Engineer: The target is a bacterial cyclic-phosphate processing receiver domain: MKLWLDDVRPAPPGWVQARTIEEAQRWLVTGEVEEASLDHDLGVEQPDGRALVRWMAQTGHWPKHRPVVHSMNPVGRMYMEGVIERYFGKRPEDA

The starting binder is this nanobody: EVQLVESGGGVVQPGGSLRLSCVASRIIVSRNHMAWYRQTPGNQRDWLATIDRGGTTYYADSVKGRFTVSRDNAKNTVYLQMNSLRPEDTALYYCRDTNYDYWGQGTLVTVSS

The predicted pose of the binder on its target:
């Protein structure tokens, strides 16, 4: 499946919408996510997309393909892309 | 090559319990994300539970509170404890290594009304 993490912008056709980090995590732990496109800004009442990419790096629950960031927030994008660049495809420290 | 062999399926009355086993070869279950799925005829496989390499467990809402995933690292085996079984739990149950996308052959569970 293809996962779209955004609290406002609707998912493109063929993508499944997640509006919160918890919703995205519920899909990622199944192992069904092939592609993911991630926003940084997810509203003021929850953590932003940085928390999700940190969690993916810590646990190893990645999409099958390298996730992309579709955020217009340049600082958030840079952080998230940096975590993905550093840790995608690598084993967690405990492994 | 990697093999996952499920066992422990059978016929049980509603409200009963079963424990499924998944014995792995050529992978180490404690170093991978391992999951259970089930499938009924004419439908796609449904995810039920994951035990990740860190030992954290996750459940689909449909089985939360009734099913428990666990593992025994010494036996390289993943378990699914199924309690309070219902007729709708009747399915073919699969073990999966979600890191490398290996599947077992499945074990049949029938909950007779």
């Amino acid at each position: 499946m293809k996962l779209w993490l955004d609290d406002v912008r609707p998912a493109p056709p063929g993508w499944v919408q997640a509006r919160t980090i918890e919703e995205a995590q519920r899909w990622l732990v199944t192992g069904e996510v092939e592609e993911a496109s991630l926003d940084h800004d997810l509203g003021v009442e929850q953590p932003d997309g940085r928390a999700l990419v940190r969690w993916m790096a810590q646990t190893g629950h990645w999409p099958k393909h390298r996730p992309v960031v579709h955020s217009m927030n340049p600082v958030g994008r840079m952080y998230m892309e940096g975590v993905i660049e550093r840790y995608f495809g690598k084993r967690p420290e405990d492994a | 090559e990697v093999q996952l062999v499920e066992s422990g399926g059978g016929v049980v009355q509603p409200g009963g319990s079963l424990r499924l086993s998944c014995v792995a070869s050529r992978i180490i279950v404690s170093r991978n994300h391992m999951a259970w799925y089930r499938q009924t005829p004419g439908n796609q496989r449904d995810w039920l539970a994951t035990i990740d390499r860190g030992g954290t467990t996750y459940y689909a809402d449909s089985v939360k509170g009734r099913f428990t995933v666990s593992r025994d690292n010494a036996k390289n085996t993943v378990y699914l404890q199924m309690n309070s079984l219902r007729p709708e739990d009747t399915a073919l149950y699969y073990c999966r290594d979600t890191n490398y996308d290996y599947w077992g052959q499945g074990t049949l569970v029938t909950v007779s009304s």

How does it sit?

Analyst: Every structure and binding outcome here is a computer prediction, not a measurement. Numbering runs sequentially along each chain, without an antibody scheme. The binder's Tyr37, Trp47, Thr50, Tyr58, Arg96 and Thr98 meet target residues Val29 to Glu32. Its His33 and Asp52 address the target's Gly60–His61 loop, while its Arg53 rests on target Pro92.

Engineer: That is our reference, which a candidate replaces only by improving on it. What about the binder mutations R31Y, H33T, T50L and T98L together?

Analyst: Arg31 has no steady partner. His33 and Thr50 hydrogen-bond to the backbone of target Gly60 and Val29 respectively, and Thr98 touches target Gly31. This candidate is expected to be a much weaker binder. It has no reliable placement, and no single mutation can be blamed.

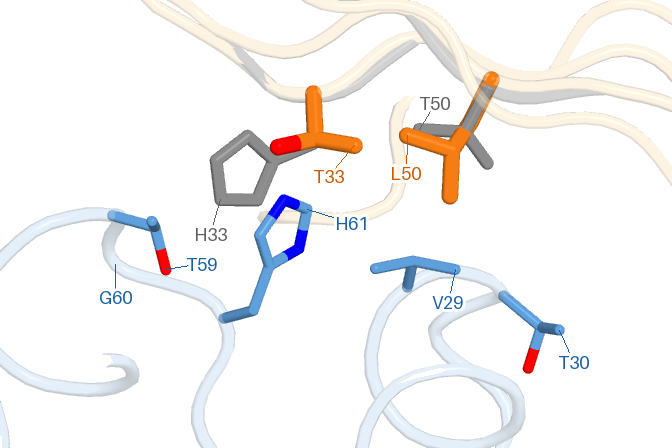
H33T and T50L overlaid on the reference pose near target Val29, Gly60 and His61, with old side chains gray, new ones orange and target residues blue. Only one of the repeated predictions is pictured each time, with dashes for its possible hydrogen bonds; the text counts only contacts that most of the models share.

Engineer: And H33N alone?

Analyst: Besides bonding to target Gly60, His33 lies against it and His61. The candidate is expected to be a far stronger binder and becomes the reference. Asn33 hydrogen-bonds to target His61 and the backbone of Thr59 and Gly60. Binder Arg53 gains backbone bonds to target Ala57 and Gln58, and Arg96 to target Gly31, though Tyr37 loses its bond to target Glu32. The compact amide probably lets the loops seat better.

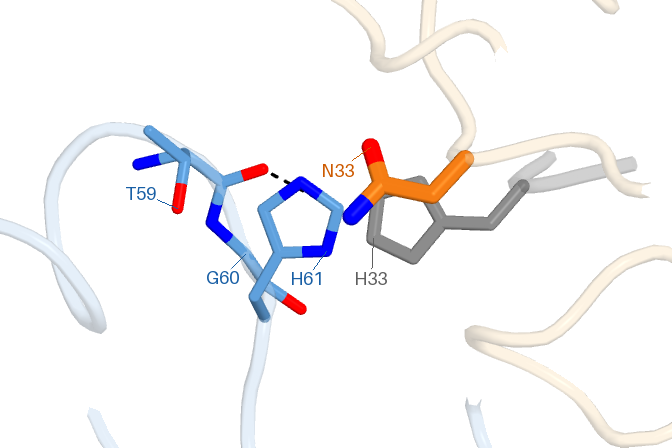
H33N beside target Thr59, Gly60 and His61.

Engineer: What about D52T, R53I, Y58N and Y100F?

Analyst: Asp52 hydrogen-bonds to target His61, and Arg53 to the backbone from Ala57 to Thr59. Tyr58 and Tyr100 lean on target Val29 and Arg91 respectively. A much weaker binder is expected, with no dependable pose. Isoleucine's side chain cannot donate hydrogen bonds, which may be part of the cause.

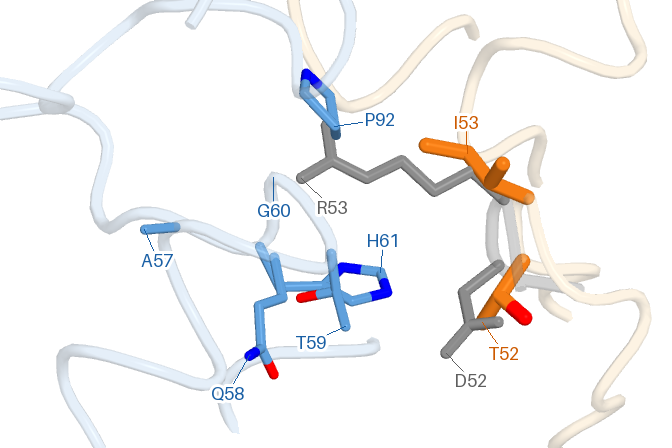
R53I and D52T near target Ala57 to His61.

Engineer: How do R31F, N33Q, R53L and Y100G fare?

Analyst: In the reference, Arg31 bonds to the backbone of target Asp94, Asn33 and Arg53 hold the Ala57–His61 stretch, and Tyr100 touches target Arg91. The candidate is expected to bind far more weakly and finds no convincing position. Disturbing both partners of that stretch is a plausible explanation.

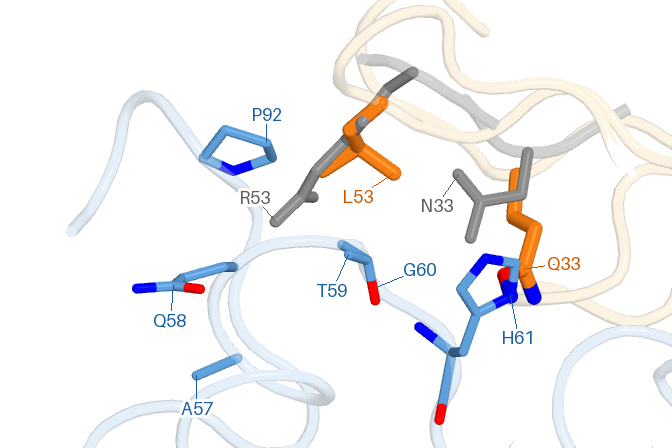
R53L and N33Q near target Ala57 to His61.

Engineer: What does T50S do?

Analyst: Thr50 hydrogen-bonds to the backbone of target Val29. With serine, the expectation is a weaker binder. That bond survives and Tyr37 regains target Glu32, so the contacts don't explain the loss. Threonine's methyl may help fill space or orient the hydroxyl.

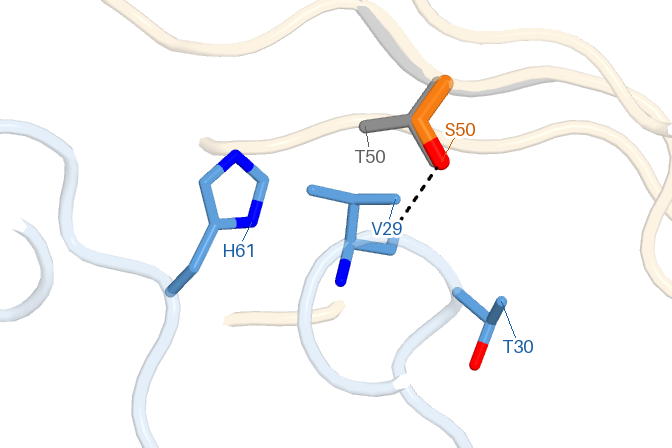
T50S beside target Val29 and Thr30.

Engineer: And N33Y?

Analyst: Asn33 bonds with target Thr59, Gly60 and His61. Tyrosine is expected to make a much weaker binder, and no credible pose emerges. Its large ring probably cannot fit where the short amide does.

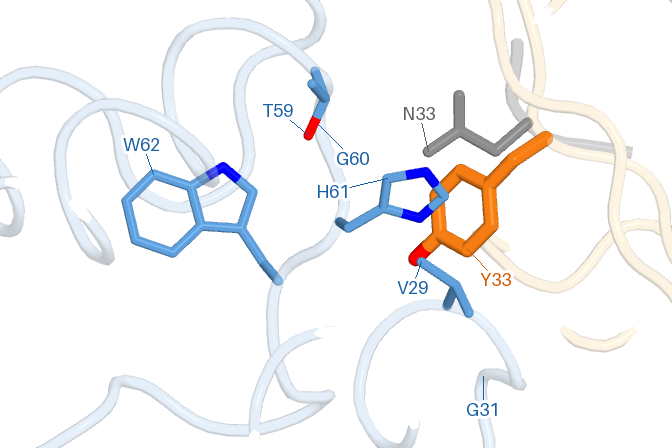
N33Y near target Thr59, Gly60 and His61.

Engineer: Consider R31Y, G54V, T98L and Y100R.

Analyst: Arg31 bonds to target Asp94, Gly54 has no steady contact, and Thr98 and Tyr100 touch target Gly31 and Arg91 respectively. This is expected to be a stronger binder, so all four carry forward. Tyr31 rests on target Glu93, Val54 on Thr59, and Leu98 on Thr30 and Gly31, while Arg100 forms a salt bridge with target Asp94. Added packing and charge pairing may both help. R31Y and T98L also appeared in the first candidate, so a poor combination needn't condemn each member.

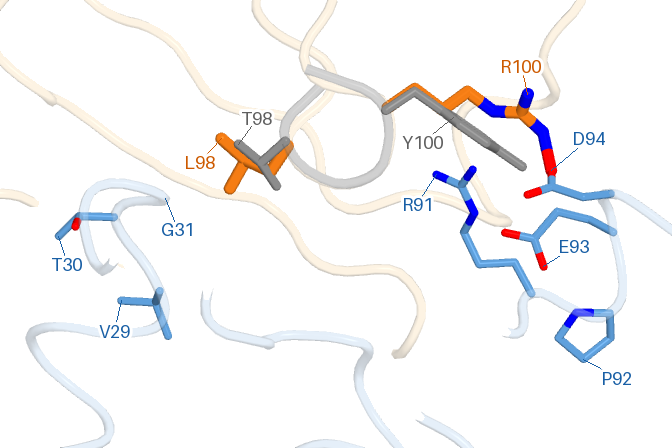
Y100R and T98L with target Thr30, Gly31 and Arg91 to Asp94.

Engineer: What happens with Y58R?

Analyst: Tyr58 lies against target Val29. The candidate is expected to be a far weaker binder, without a trustworthy pose. A flexible, charged side chain is probably a poor cover for valine's nonpolar surface.

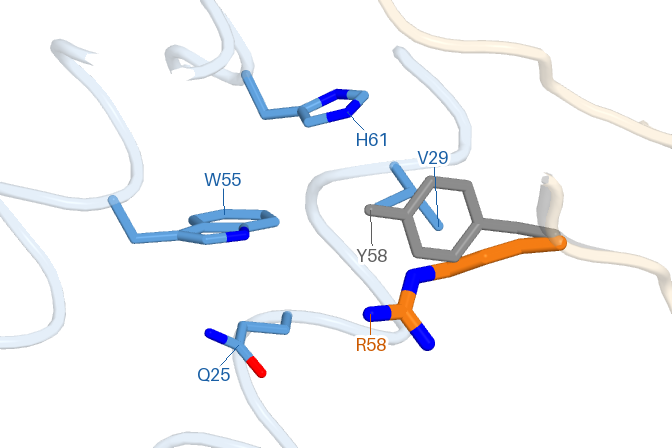
Y58R overlaid on the reference pose near target Val29 and Trp55.

Engineer: And Y31R, D52Q, V54S and N99E?

Analyst: Tyr31 and Val54 touch target Glu93 and Thr59 respectively. Asp52 bonds to target His61, and Asn99 to the Gly60 backbone. Together these changes are expected to weaken binding greatly. Gln52 keeps the His61 bond and Glu99 forms a salt bridge with target Arg91, but Arg31 only grazes the target and Ser54 loses steady contact. Asn33, Arg53 and Leu98 also give up contacts, and those losses probably outweigh the new charge pair.

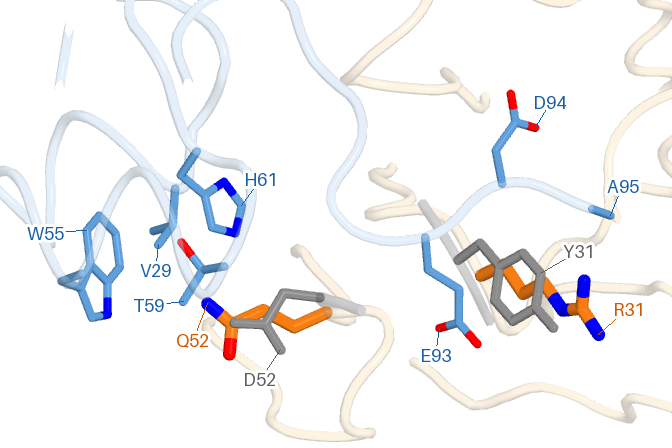
D52Q and Y31R with target His61, Glu93 and Asp94.

Engineer: What of N33K with R53Q?

Analyst: Asn33 and Arg53 share the hydrogen bonding to target Ala57 through His61. A much weaker binder is expected, with no settled placement. Both replacements are polar, which suggests that length and geometry matter as well.

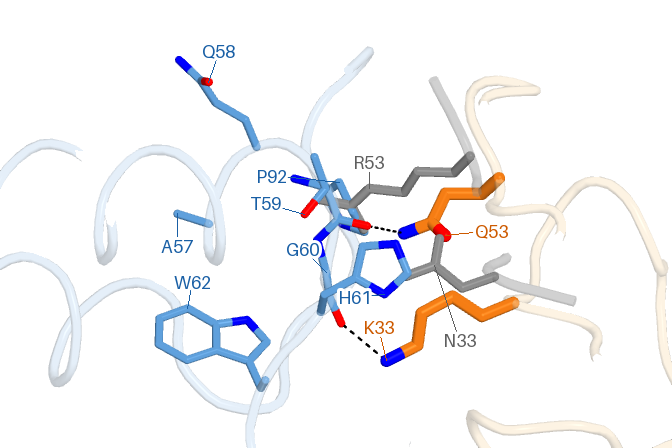
R53Q and N33K near target Ala57 to His61.

Engineer: How about D52N with N99I?

Analyst: Asp52 bonds to target His61, and Asn99 to the backbone of target Gly60. The pair is expected to give a stronger binder and joins the reference. Asn52 preserves the His61 bond, while Ile99 and Tyr31 now pack against target Pro92, although Asn33 loses its Gly60 bond. Covering the nonpolar proline ring may help, as may removing a negative charge, but the two mutations aren't separated.

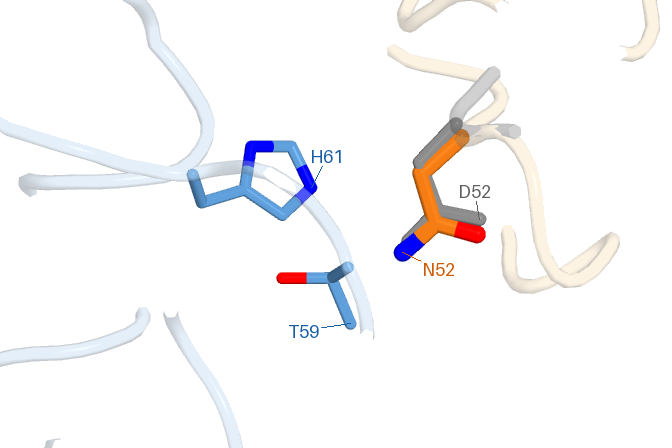
D52N beside target Thr59 and His61.

Engineer: And R53Y?

Analyst: Arg53 bonds to the backbone of target Ala57, Gln58 and Thr59. This candidate is expected to be a weaker binder. Tyr53 bonds to target Gln58 and Gly60 and packs against Thr59, Gly60 and Pro92. Binder Arg100 gains a salt bridge with target Glu93, but it and Tyr31 lose contacts with Pro92, and Ile28 leaves target Ala95. Arginine's spread of hydrogen-bond donors probably suits the helix end better, and the ring may unsettle its neighbours.

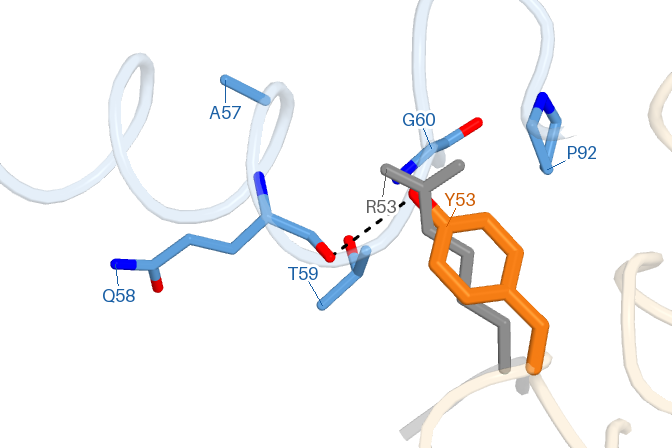
R53Y with target Ala57 to Gly60 and Pro92.

Engineer: What does R26W change?

Analyst: Arg26 makes a backbone-to-backbone hydrogen bond with target Ala95. The candidate is expected to be about as strong a binder, so the reference stays. Trp26 keeps the bond, which needs no particular side chain.

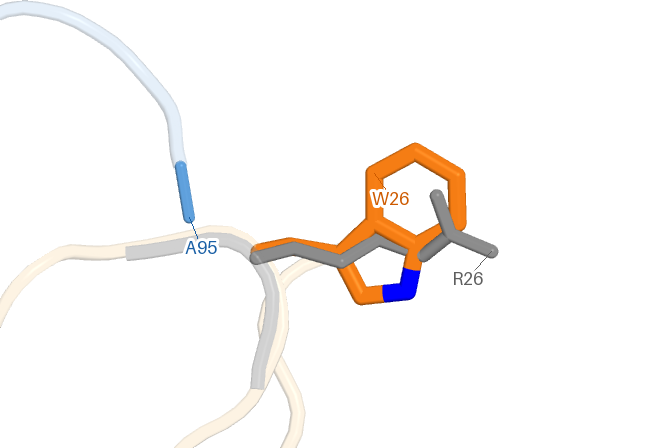
R26W beside target Ala95.

Engineer: Take R53H, V54L, R96G and R100L.

Analyst: Arg53 holds target Ala57 to Thr59, which Val54 now only brushes. Arg96 bonds to the backbone of target Gly31. Arg100 bonds to target Pro92 and pairs with Asp94, despite the like charge of target Arg91 nearby. Expect a far weaker binder, with no reliable pose. Losing the arginines probably removes polar anchors across the site.

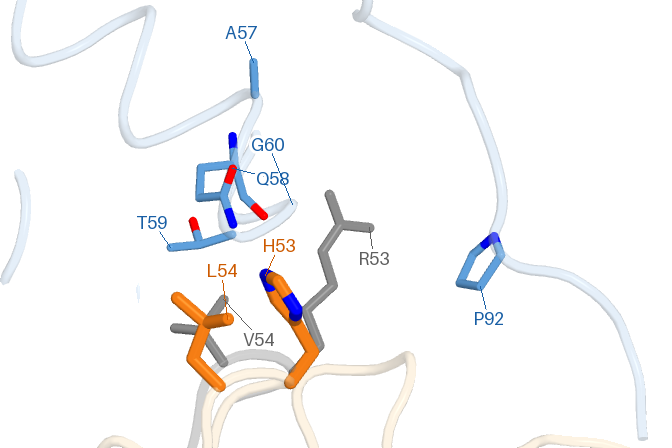
R53H and V54L overlaid on the reference pose near target Ala57 to Gly60.

Engineer: And R53I with R100I?

Analyst: Those arginines engage the target's helix end and its Pro92 and Asp94 respectively. The result is expected to be a much weaker binder, lacking a convincing placement. Isoleucine can replace neither their hydrogen bonds nor the salt bridge, though each mutation's share is unknown.

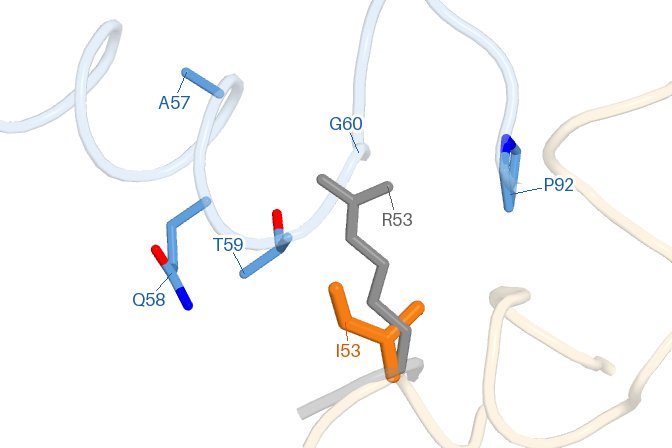
R53I overlaid on the reference pose near target Ala57 to Gly60.

Engineer: What about I27M, N32H, N33T and T50I?

Analyst: Ile27 and Asn32 only skim target Ala95 and Pro92 respectively. Asn33 bonds to target Thr59 and His61, and Thr50 to Val29. This candidate is expected to bind far more weakly and has no dependable pose. Positions 33 and 50 are the likelier causes, since single changes at each already hurt.

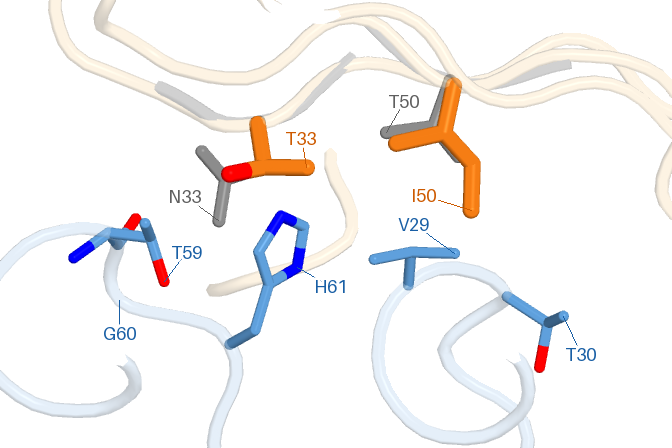
N33T and T50I overlaid on the reference pose near target Val29, Thr59 and His61.

Engineer: Which design comes out best overall?

Analyst: The one carrying R31Y, H33N, D52N, G54V, T98L, N99I and Y100R. It has a confidently predicted interface and is expected to be a far stronger binder than the start. Its sequence is: EVQLVESGGGVVQPGGSLRLSCVASRIIVSYNNMAWYRQTPGNQRDWLATINRVGTTYYADSVKGRFTVSRDNAKNTVYLQMNSLRPEDTALYYCRDLIRDYWGQGTLVTVSS

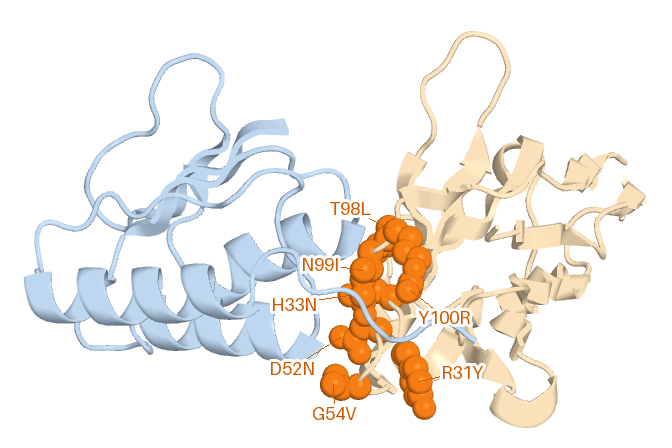
The final complex, with the target pale blue, the binder pale orange and side chains that differ from the start as orange spheres.

Engineer: So what does this target want from a binder?

Analyst: At target Ala57 to His61, the predictions favor precisely placed hydrogen bonds: compact asparagine at binder position 33, arginine at 53, and a short polar partner for His61 at 52. Around target Val29 to Gly31, they favor the binder's Tyr58 for packing and Thr50 for backbone bonding, alongside the retained Tyr37, Trp47 and Arg96.

With less certainty, because these arrived in groups, they favor Leu98 against target Thr30 and Gly31, Tyr31 and Ile99 over target Pro92, and a positive Arg100 facing target Asp94. Position 26 appears tolerant. They argue against bulk at 33, arginine at 58, trimming Thr50 to serine, and replacing Arg53, even when the substitute makes contacts of its own.